Editing a nanobody against the sporulation protein YqfC

The target is YqfC from the bacterium Lactonifactor, a protein named for its link to spore formation. The sequence used here may be only one domain of it.

Target (YqfC): MKHKKPKKLAGDIVNTLQIPRDLAYRDVVVTIVGSSELYIENYKSILEYEDWGILVQTKKGKIRVEGRNLKIEYYTSEEMKIQGCILHVYHE

The binder is a nanobody, a single antibody domain that reaches its target mainly through three loops, CDR1, CDR2 and CDR3. Numbering simply counts along each chain, so it won't match the usual antibody schemes.

Starting nanobody: QVQLVESGGGLVQAGGSLRLSCAVSGRSIRFIVMGWFRQAPGKEREFVAGIDLITGSTYVADSAKGRFTISRDNAKNSVYLQMDSLKPEDTALYYCAADLKPVDEIEEDEDFYAYWGQGTQVTVSS

Modelled complex:
Amino acid sequence: MKHKKPKKLAGDIVNTLQIPRDLAYRDVVVTIVGSSELYIENYKSILEYEDWGILVQTKKGKIRVEGRNLKIEYYTSEEMKIQGCILHVYHE
Amino acid sequence: QVQLVESGGGLVQAGGSLRLSCAVSGRSIRFIVMGWFRQAPGKEREFVAGIDLITGSTYVADSAKGRFTISRDNAKNSVYLQMDSLKPEDTALYYCAADLKPVDEIEEDEDFYAYWGQGTQVTVSS
Repeated sequence: MKHKKPKKLAGDIVNTLQIPRDLAYRDVVVTIVGSSELYIENYKSILEYEDWGILVQTKKGKIRVEGRNLKIEYYTSEEMKIQGCILHVYHE
Repeated sequence: QVQLVESGGGLVQAGGSLRLSCAVSGRSIRFIVMGWFRQAPGKEREFVAGIDLITGSTYVADSAKGRFTISRDNAKNSVYLQMDSLKPEDTALYYCAADLKPVDEIEEDEDFYAYWGQGTQVTVSS
């Protein structure tokens, strides 16, 4: 049985450096590059994953990505890349 | 409605092989992780093997390492468990499980998985 590591103490970093507040408070960050690439940082879980739509749970709500031929190209614990035809991105 | 449907179970002699399949039917939902669990009579359900459908990473439990191989066919939305060198202690009901949650490592805890098949029986005779 695996055990997840304890969370790092991000508060000390905020007090000593001028870092983006979205990283310090773990707000979701969505970056759109062109019309075909979308990155989501600081997500919690994926609620729906279909070629026309991806729904992601965040700390303060949900982000819906709508489009065509959507797929998750890669993900890590903090970030995912969605590729496809990006049509709409909104809070749900 | 999404269903996980296992197939390929049966009766086999020790030393033999079986290939289990798990297919996703119904909606066009895409899973991120899929795995196999098994439950022998009188025992708790235990993790056997898992695969991340995006990265292709796999993990096989120690009891099956070197004998079982998990693989995927994303075009068919299916996962396979190739079981070689079967032993009587491999006798169990084998369940396919899946989830949408991304992972750092393949998760062995059955509570991680929200979607389950009904199981396929594997019986290995002496």

Everything here, structures and outcomes alike, comes from computation, not from the bench.

The site is the face of two target strands, Ile46 to Glu50 and Ile72 to Tyr75, plus the loop residues Tyr43, Asp51 and Trp52. It mixes greasy and aromatic surface (Ile46, Tyr49, Ile72, Tyr75) with an acidic end (Glu50, Asp51). In the starting model, CDR1 covers Tyr49 and the acidic end, CDR2 sits by Ile72 and Tyr75, and CDR3 reaches Ile46 and Tyr75. Each design below edits the best one so far, which I'll call the incumbent.

1. The first design carries two CDR1 edits, Arg27Trp and Ile32Leu. In the starting nanobody, Arg27 forms a salt bridge with the target's Glu50, while Ile32 packs against Ile46, Tyr49 and Tyr75. With both edits in, predicted binding deteriorates versus the incumbent, so the start stays in place. The model can't place either new side chain reliably. Trp27 can't replace the arginine's positive charge beside Glu50, which may contribute, but the two edits can't be separated here.

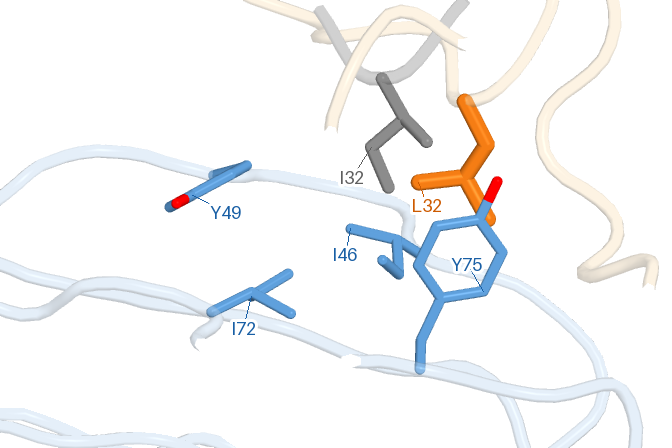
Close-up of Ile32Leu, old side chain gray and new one orange, with the target's Ile46, Tyr49, Ile72 and Tyr75 in blue. Here and below, any dashes link polar atoms that lie close in one sampled model; only those that persist from model to model count as bonds in the text.

2. Next is Ile29Leu, also in CDR1. The binder's Ile29 only grazes the target's Tyr49 and Glu50. The consequence of Ile29Leu is strengthened binding, as predicted, and this design becomes the incumbent. Leu29 makes the same light contacts as before. The visible change is next door, where the binder's Arg30 now forms a salt bridge with the target's Asp51 instead of just packing on it. A small adjustment of the loop may be what helps, since the leucine itself gains nothing obvious.

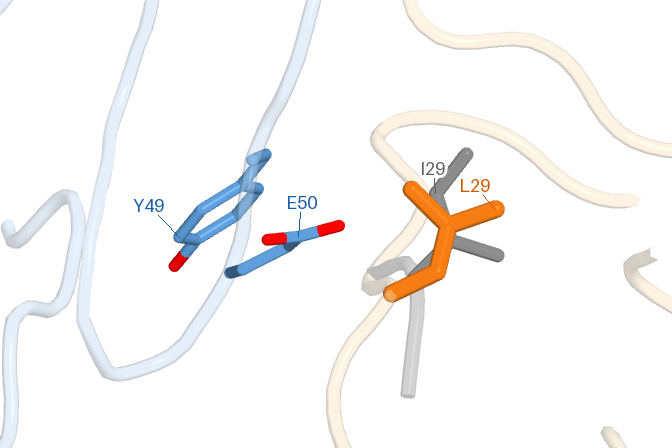
Close-up of Ile29Leu, old side chain gray and new one orange, with the target's Tyr49 and Glu50 in blue.

3. This design moves to CDR3 with Val103Thr. Val103 uses its backbone, not its side chain, to hydrogen-bond the target's Tyr75. So here's the deal with the Val103Thr variant: it is predicted to bind the target worse, and the incumbent stays. The new residue's contacts can't be modelled with confidence. Threonine is close to valine in size but more polar, so a dislike of polarity at this spot is one possible reading.

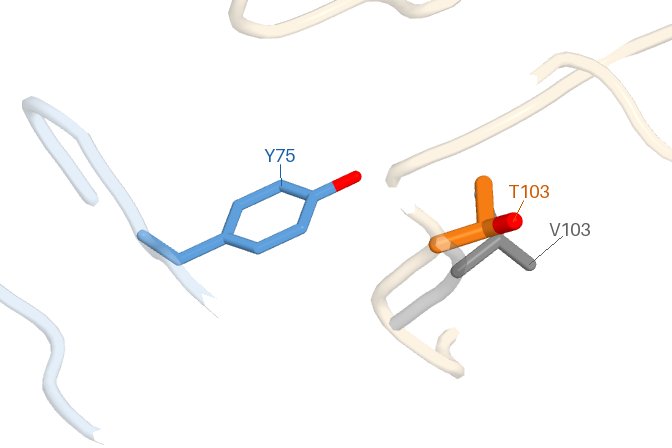
Close-up of Val103Thr in the third design, old side chain gray and new one orange, with the target's Tyr75 in blue.

4. Back in CDR1, the edit is Arg30Ile. Arg30 does several jobs: its backbone hydrogen-bonds the backbone of the target's Tyr49, it packs on that tyrosine, and its side chain pairs with Asp51. The status of Arg30Ile is predicted affinity diminished versus the incumbent, which is kept. No dependable placement emerges for Ile30. The likely reason is charge, because isoleucine has none to offer Asp51.

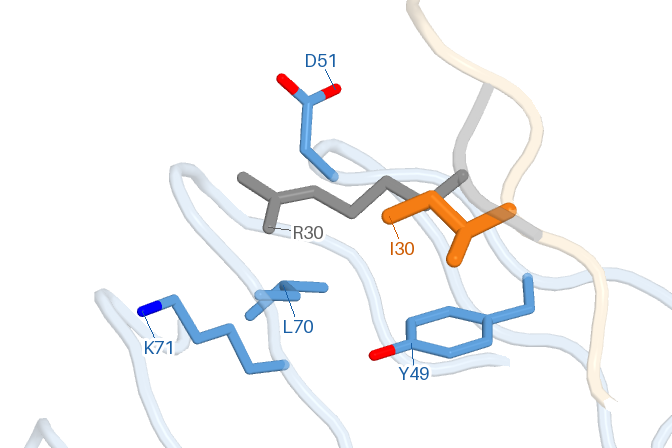
Close-up of Arg30Ile, old side chain gray and new one orange, with the target's Tyr49, Asp51, Leu70 and Lys71 in blue.

5. The same position is edited again, this time as Arg30Pro. The arginine being replaced still has its backbone bond to Tyr49, its packing there and its salt bridge with Asp51. Taken on its own, Arg30Pro appears to disfavor binding strongly in the predictions, and the incumbent stays. The model again gives no trustworthy contacts for the new residue. Proline loses the charge just as isoleucine does, and it also stiffens the backbone, which may explain the larger drop.

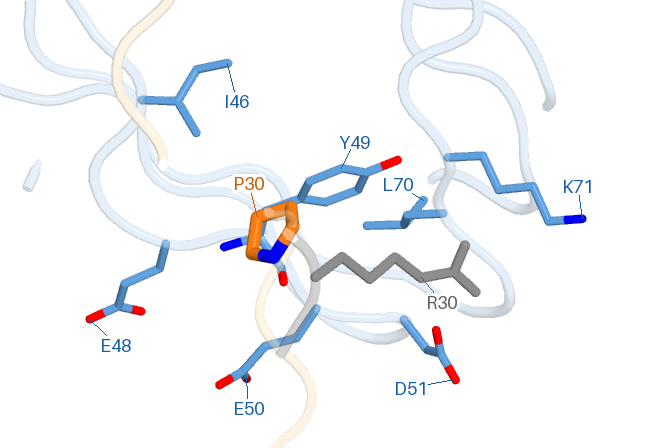
Close-up of Arg30Pro, the variant laid onto the earlier design's pose, old side chain gray and new one orange, with the target's Ile46, Glu48, Tyr49, Glu50, Asp51, Leu70 and Lys71 in blue.

6. Two CDR2 edits come together here, Asp52Asn and Leu53Pro. Asp52 hydrogen-bonds the target's Tyr75 and packs on it, while Leu53 has no lasting contact with the target. Predicted binding affinity following this pair turns out much lower, and the incumbent remains. Neither new residue settles into a reliable position. Proline's rigidity could disturb the loop, but the pair can't tell us how much of the damage belongs to each edit.

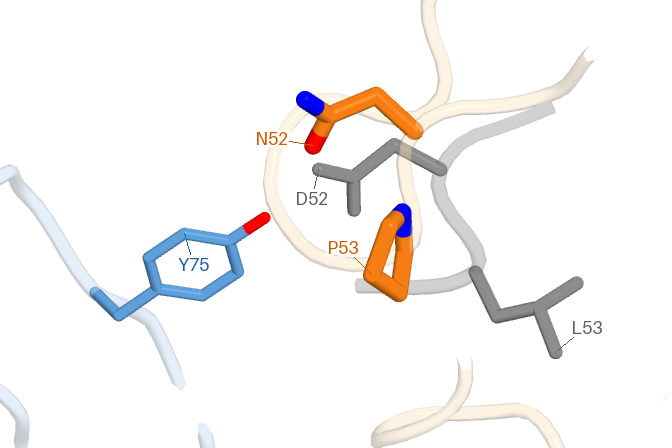
Close-up of Asp52Asn and Leu53Pro, the variant laid onto the earlier design's pose, old side chains gray and new ones orange, with the target's Tyr75 in blue.

7. Position 52 comes up alone as Asp52Leu. The residue being replaced is the same aspartate, with its hydrogen bond to the target's Tyr75 and its packing there. Binding is predicted to improve over the incumbent, and Asp52Leu is carried forward. Oddly, Leu52 only skims Tyr75, so on paper the contacts get thinner. A nonpolar side chain may simply suit the neighborhood of this aromatic ring better than a charged one, though the contacts don't prove it.

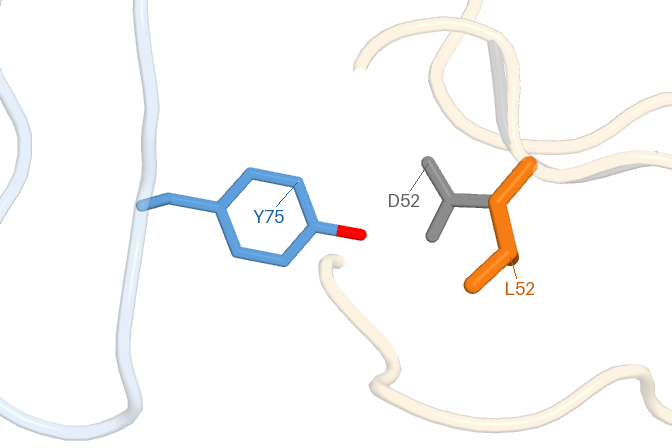
Close-up of Asp52Leu, the old binder laid onto the new pose, old side chain gray and new one orange, with the target's Tyr75 in blue.

8. Val103Thr returns, now on an incumbent that carries Leu52. As before, Val103 offers a backbone hydrogen bond to the target's Tyr75. The consequence of Val103Thr is weakened binding, again only as predicted, and the incumbent stays. This time the model is clear about the contact: Thr103 keeps that same backbone bond. Losing the bond therefore can't be the explanation, and the extra polarity of threonine remains only a suspect.

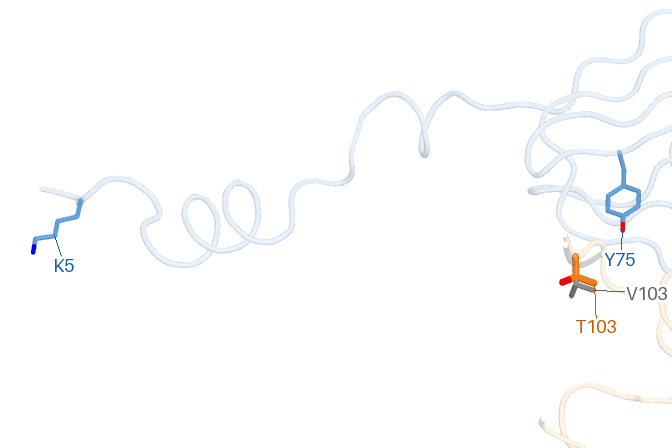
Close-up of Val103Thr in the eighth design, old side chain gray and new one orange, with the target's Lys5 and Tyr75 in blue.

9. Two CDR3 edits arrive together, Pro102Thr and Ile106Pro. Pro102 packs on the target's Ser45, Ile46 and Tyr75, whereas Ile106 has no steady contact. So here's the deal with the paired variant: it is predicted to bind the target better, and it becomes the incumbent. Thr102 keeps its packing on Ile46 and Tyr75, trades Ser45 for Tyr43, and adds a hydrogen bond to Tyr43. Pro106 still touches nothing steadily. The new polar contact is an attractive reason, but Pro106 could be helping through the loop's shape, so the credit stays shared.

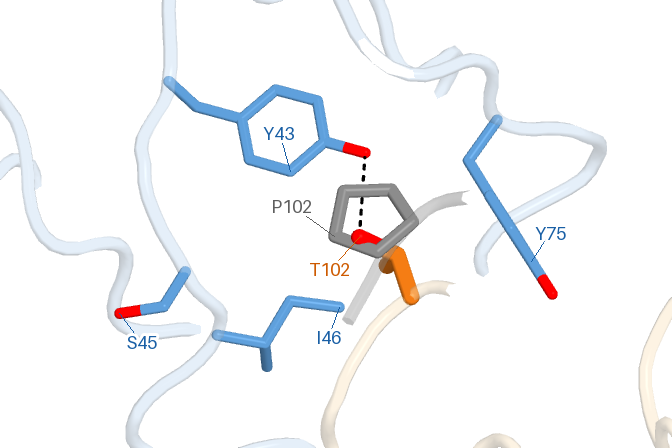
Close-up of Pro102Thr, old side chain gray and new one orange, with the target's Tyr43, Ser45, Ile46 and Tyr75 in blue.

10. This design edits both CDR1 arginines, Arg27Lys and Arg30Tyr. Arg27 pairs with the target's Glu50, and Arg30 holds Tyr49 and Asp51 as described above. The status of the pair is predicted affinity sharply diminished versus the incumbent, which is retained. Neither replacement can be placed with confidence. Lysine keeps the positive charge at 27 while tyrosine drops it at 30, so the loss opposite Asp51 is the likelier problem, though the pair doesn't isolate it.

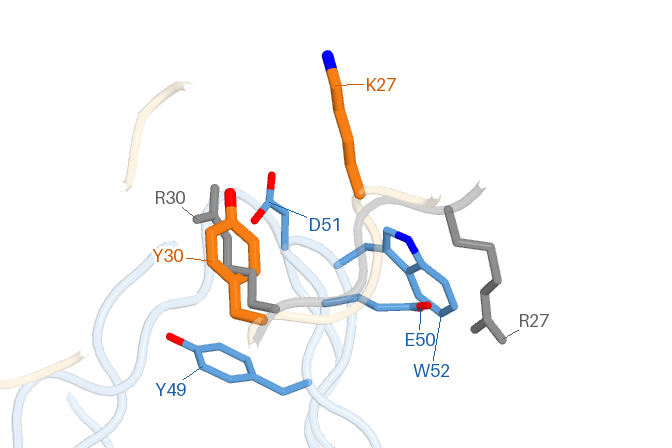
Close-up of Arg30Tyr and Arg27Lys, the variant laid onto the earlier design's pose, old side chains gray and new ones orange, with the target's Tyr49, Glu50, Asp51 and Trp52 in blue.

11. In CDR3, the edit is Leu100Trp. Leu100 lies lightly along the target strand from Ile46 to Tyr49. Taken on its own, Leu100Trp appears to disfavor binding by a wide margin in the predictions, and the incumbent stays. The model finds no convincing home for the tryptophan. Size is the simplest suspect, since tryptophan is much bulkier than leucine.

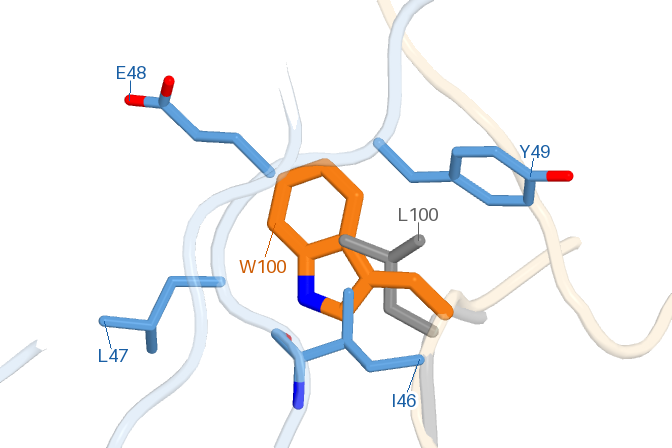
Close-up of Leu100Trp, the variant laid onto the earlier design's pose, old side chain gray and new one orange, with the target's Ile46, Leu47, Glu48 and Tyr49 in blue.

12. Ser28Gly trims a CDR1 side chain. Ser28 brushes the target's Tyr49, Glu50, Asp51 and Trp52 without gripping any of them. Predicted binding affinity following Ser28Gly turns out about unchanged, so the edit isn't carried forward. Gly28 still grazes Tyr49 and Glu50 but gives up the light touches on Asp51 and Trp52. Those touches were probably worth little.

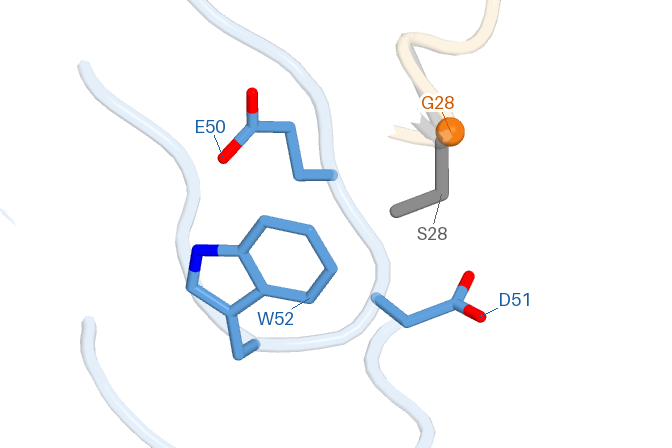
Close-up of Ser28Gly, old side chain gray and new one orange, with the target's Glu50, Asp51 and Trp52 in blue.

13. Arg27His tests the other CDR1 arginine by itself. Arg27 forms the salt bridge with the target's Glu50. Binding is predicted to hold roughly steady versus the incumbent, which stays as it is. His27 makes no lasting contact, so the salt bridge disappears at no clear predicted cost. It probably contributes little overall, perhaps because charged groups at a surface already interact well with water.

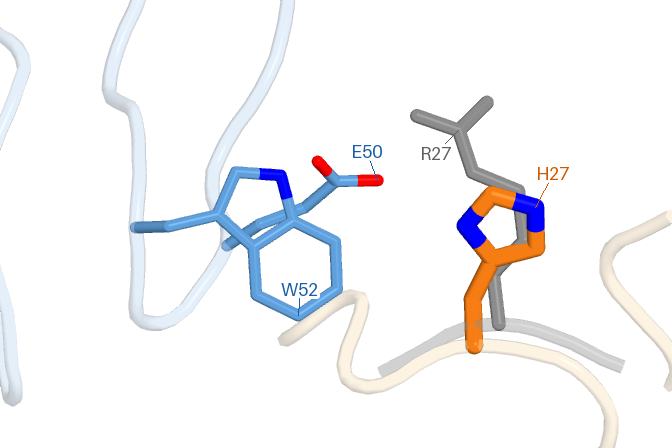
Close-up of Arg27His, old side chain gray and new one orange, with the target's Glu50 and Trp52 in blue.

14. Ser28Phe goes the other way from glycine at the same position. The serine has the same light touches on Tyr49, Glu50, Asp51 and Trp52. The consequence of Ser28Phe is greatly weakened binding in the predictions, and the incumbent stays. Phe28 finds no steady contact, the whole binder shifts, and both Arg27's salt bridge with Glu50 and Leu29's packing on Tyr49 are lost. The likely reason is bulk: glycine fits here, while a large ring seems not to.

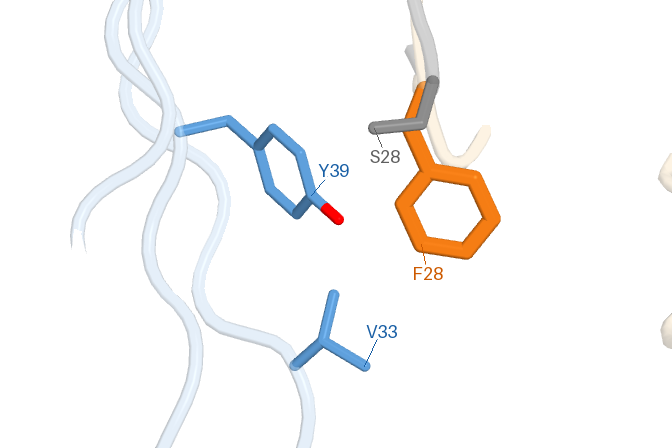
Close-up of Ser28Phe, the old binder laid onto the new pose, old side chain gray and new one orange, with the target's Val33 and Tyr39 in blue.

15. In CDR2, the edit is Ile54Val. Ile54 packs on the target's Ile72 and Tyr75. So here's the deal with the Ile54Val variant: it is predicted to bind the target better, and it becomes the incumbent. Val54 keeps both contacts, and the binder's Leu100 now packs more firmly on Tyr49. Valine is slightly smaller but just as nonpolar, which may let the loops settle a little closer.

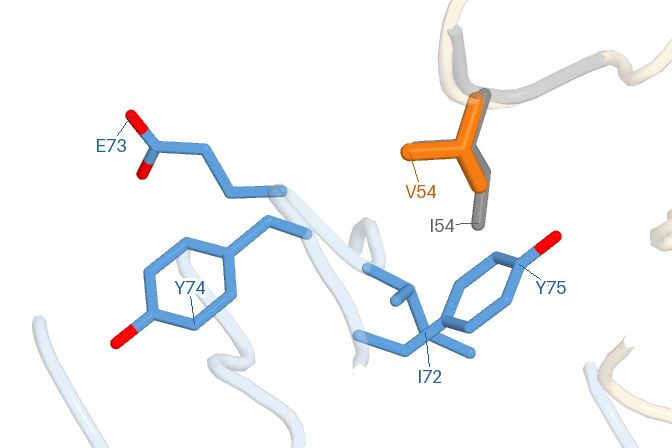
Close-up of Ile54Val, old side chain gray and new one orange, with the target's Ile72, Glu73, Tyr74 and Tyr75 in blue.

16. Thr102Leu revisits CDR3. Thr102 hydrogen-bonds the target's Tyr43 and packs on Tyr43, Ile46 and Tyr75. The status of Thr102Leu is predicted affinity diminished versus the incumbent, which is kept. Leu102 still packs on all three residues, but the hydrogen bond is gone and the binder shifts. Leucine can't make a side-chain hydrogen bond, and that is the plainest explanation.

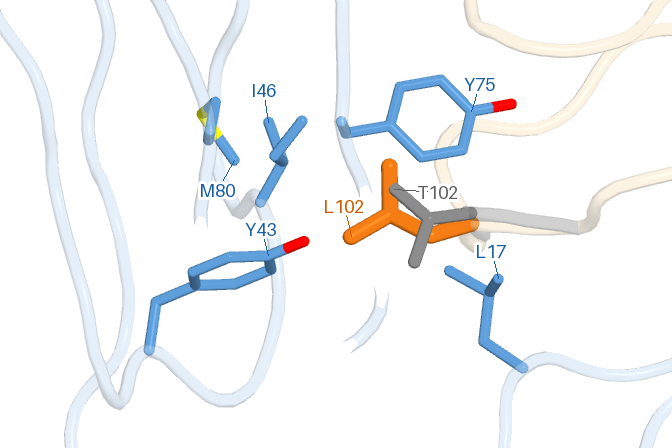
Close-up of Thr102Leu, the old binder laid onto the new pose, old side chain gray and new one orange, with the target's Leu17, Tyr43, Ile46, Tyr75 and Met80 in blue.

The best design overall is therefore the fifteenth, which carries Ile29Leu, Asp52Leu, Ile54Val, Pro102Thr and Ile106Pro. It is predicted to bind far better than the start, with a confidently modelled interface.

Final nanobody: QVQLVESGGGLVQAGGSLRLSCAVSGRSLRFIVMGWFRQAPGKEREFVAGILLVTGSTYVADSAKGRFTISRDNAKNSVYLQMDSLKPEDTALYYCAADLKTVDEPEEDEDFYAYWGQGTQVTVSS

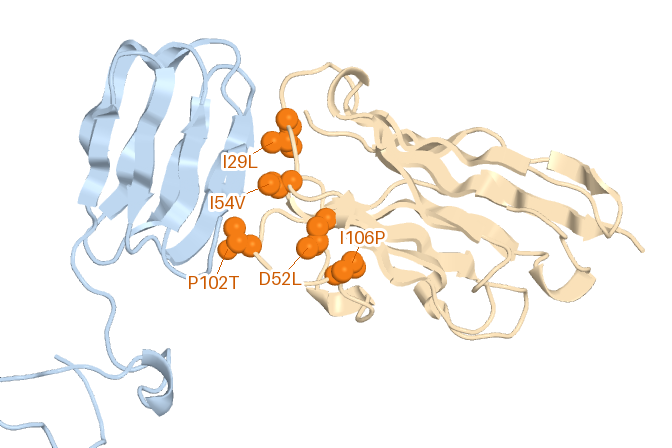
The whole final complex, target pale blue and binder pale orange, with the side chains that differ from the start as orange spheres.

So what does this target want from a binder? The predictions favor an arginine at 30, with its backbone on Tyr49 and its charge facing Asp51; every design that replaces it does worse, although one also changes Arg27. Around Ile72 and Tyr75 they favor modest nonpolar side chains, with leucine at 52 and valine at 54. At 103 they prefer valine to threonine, both times it is tried, even when the backbone bond to Tyr75 survives. At 102 they prefer threonine, which can both pack and hydrogen-bond Tyr43, to leucine; its edge over the original proline is less certain, because Ile106Pro came along with it. Leu29 is also favored, for reasons the contacts barely show.

The predictions advise against bulk at 28 and 100, where phenylalanine and tryptophan do badly. Position 27 looks more forgiving, since histidine costs nothing clear. Ile32 packs well in the final model, but its only edit came paired with another, so its importance is likely rather than shown. Proline at 53 is also a doubtful choice, with the same caveat.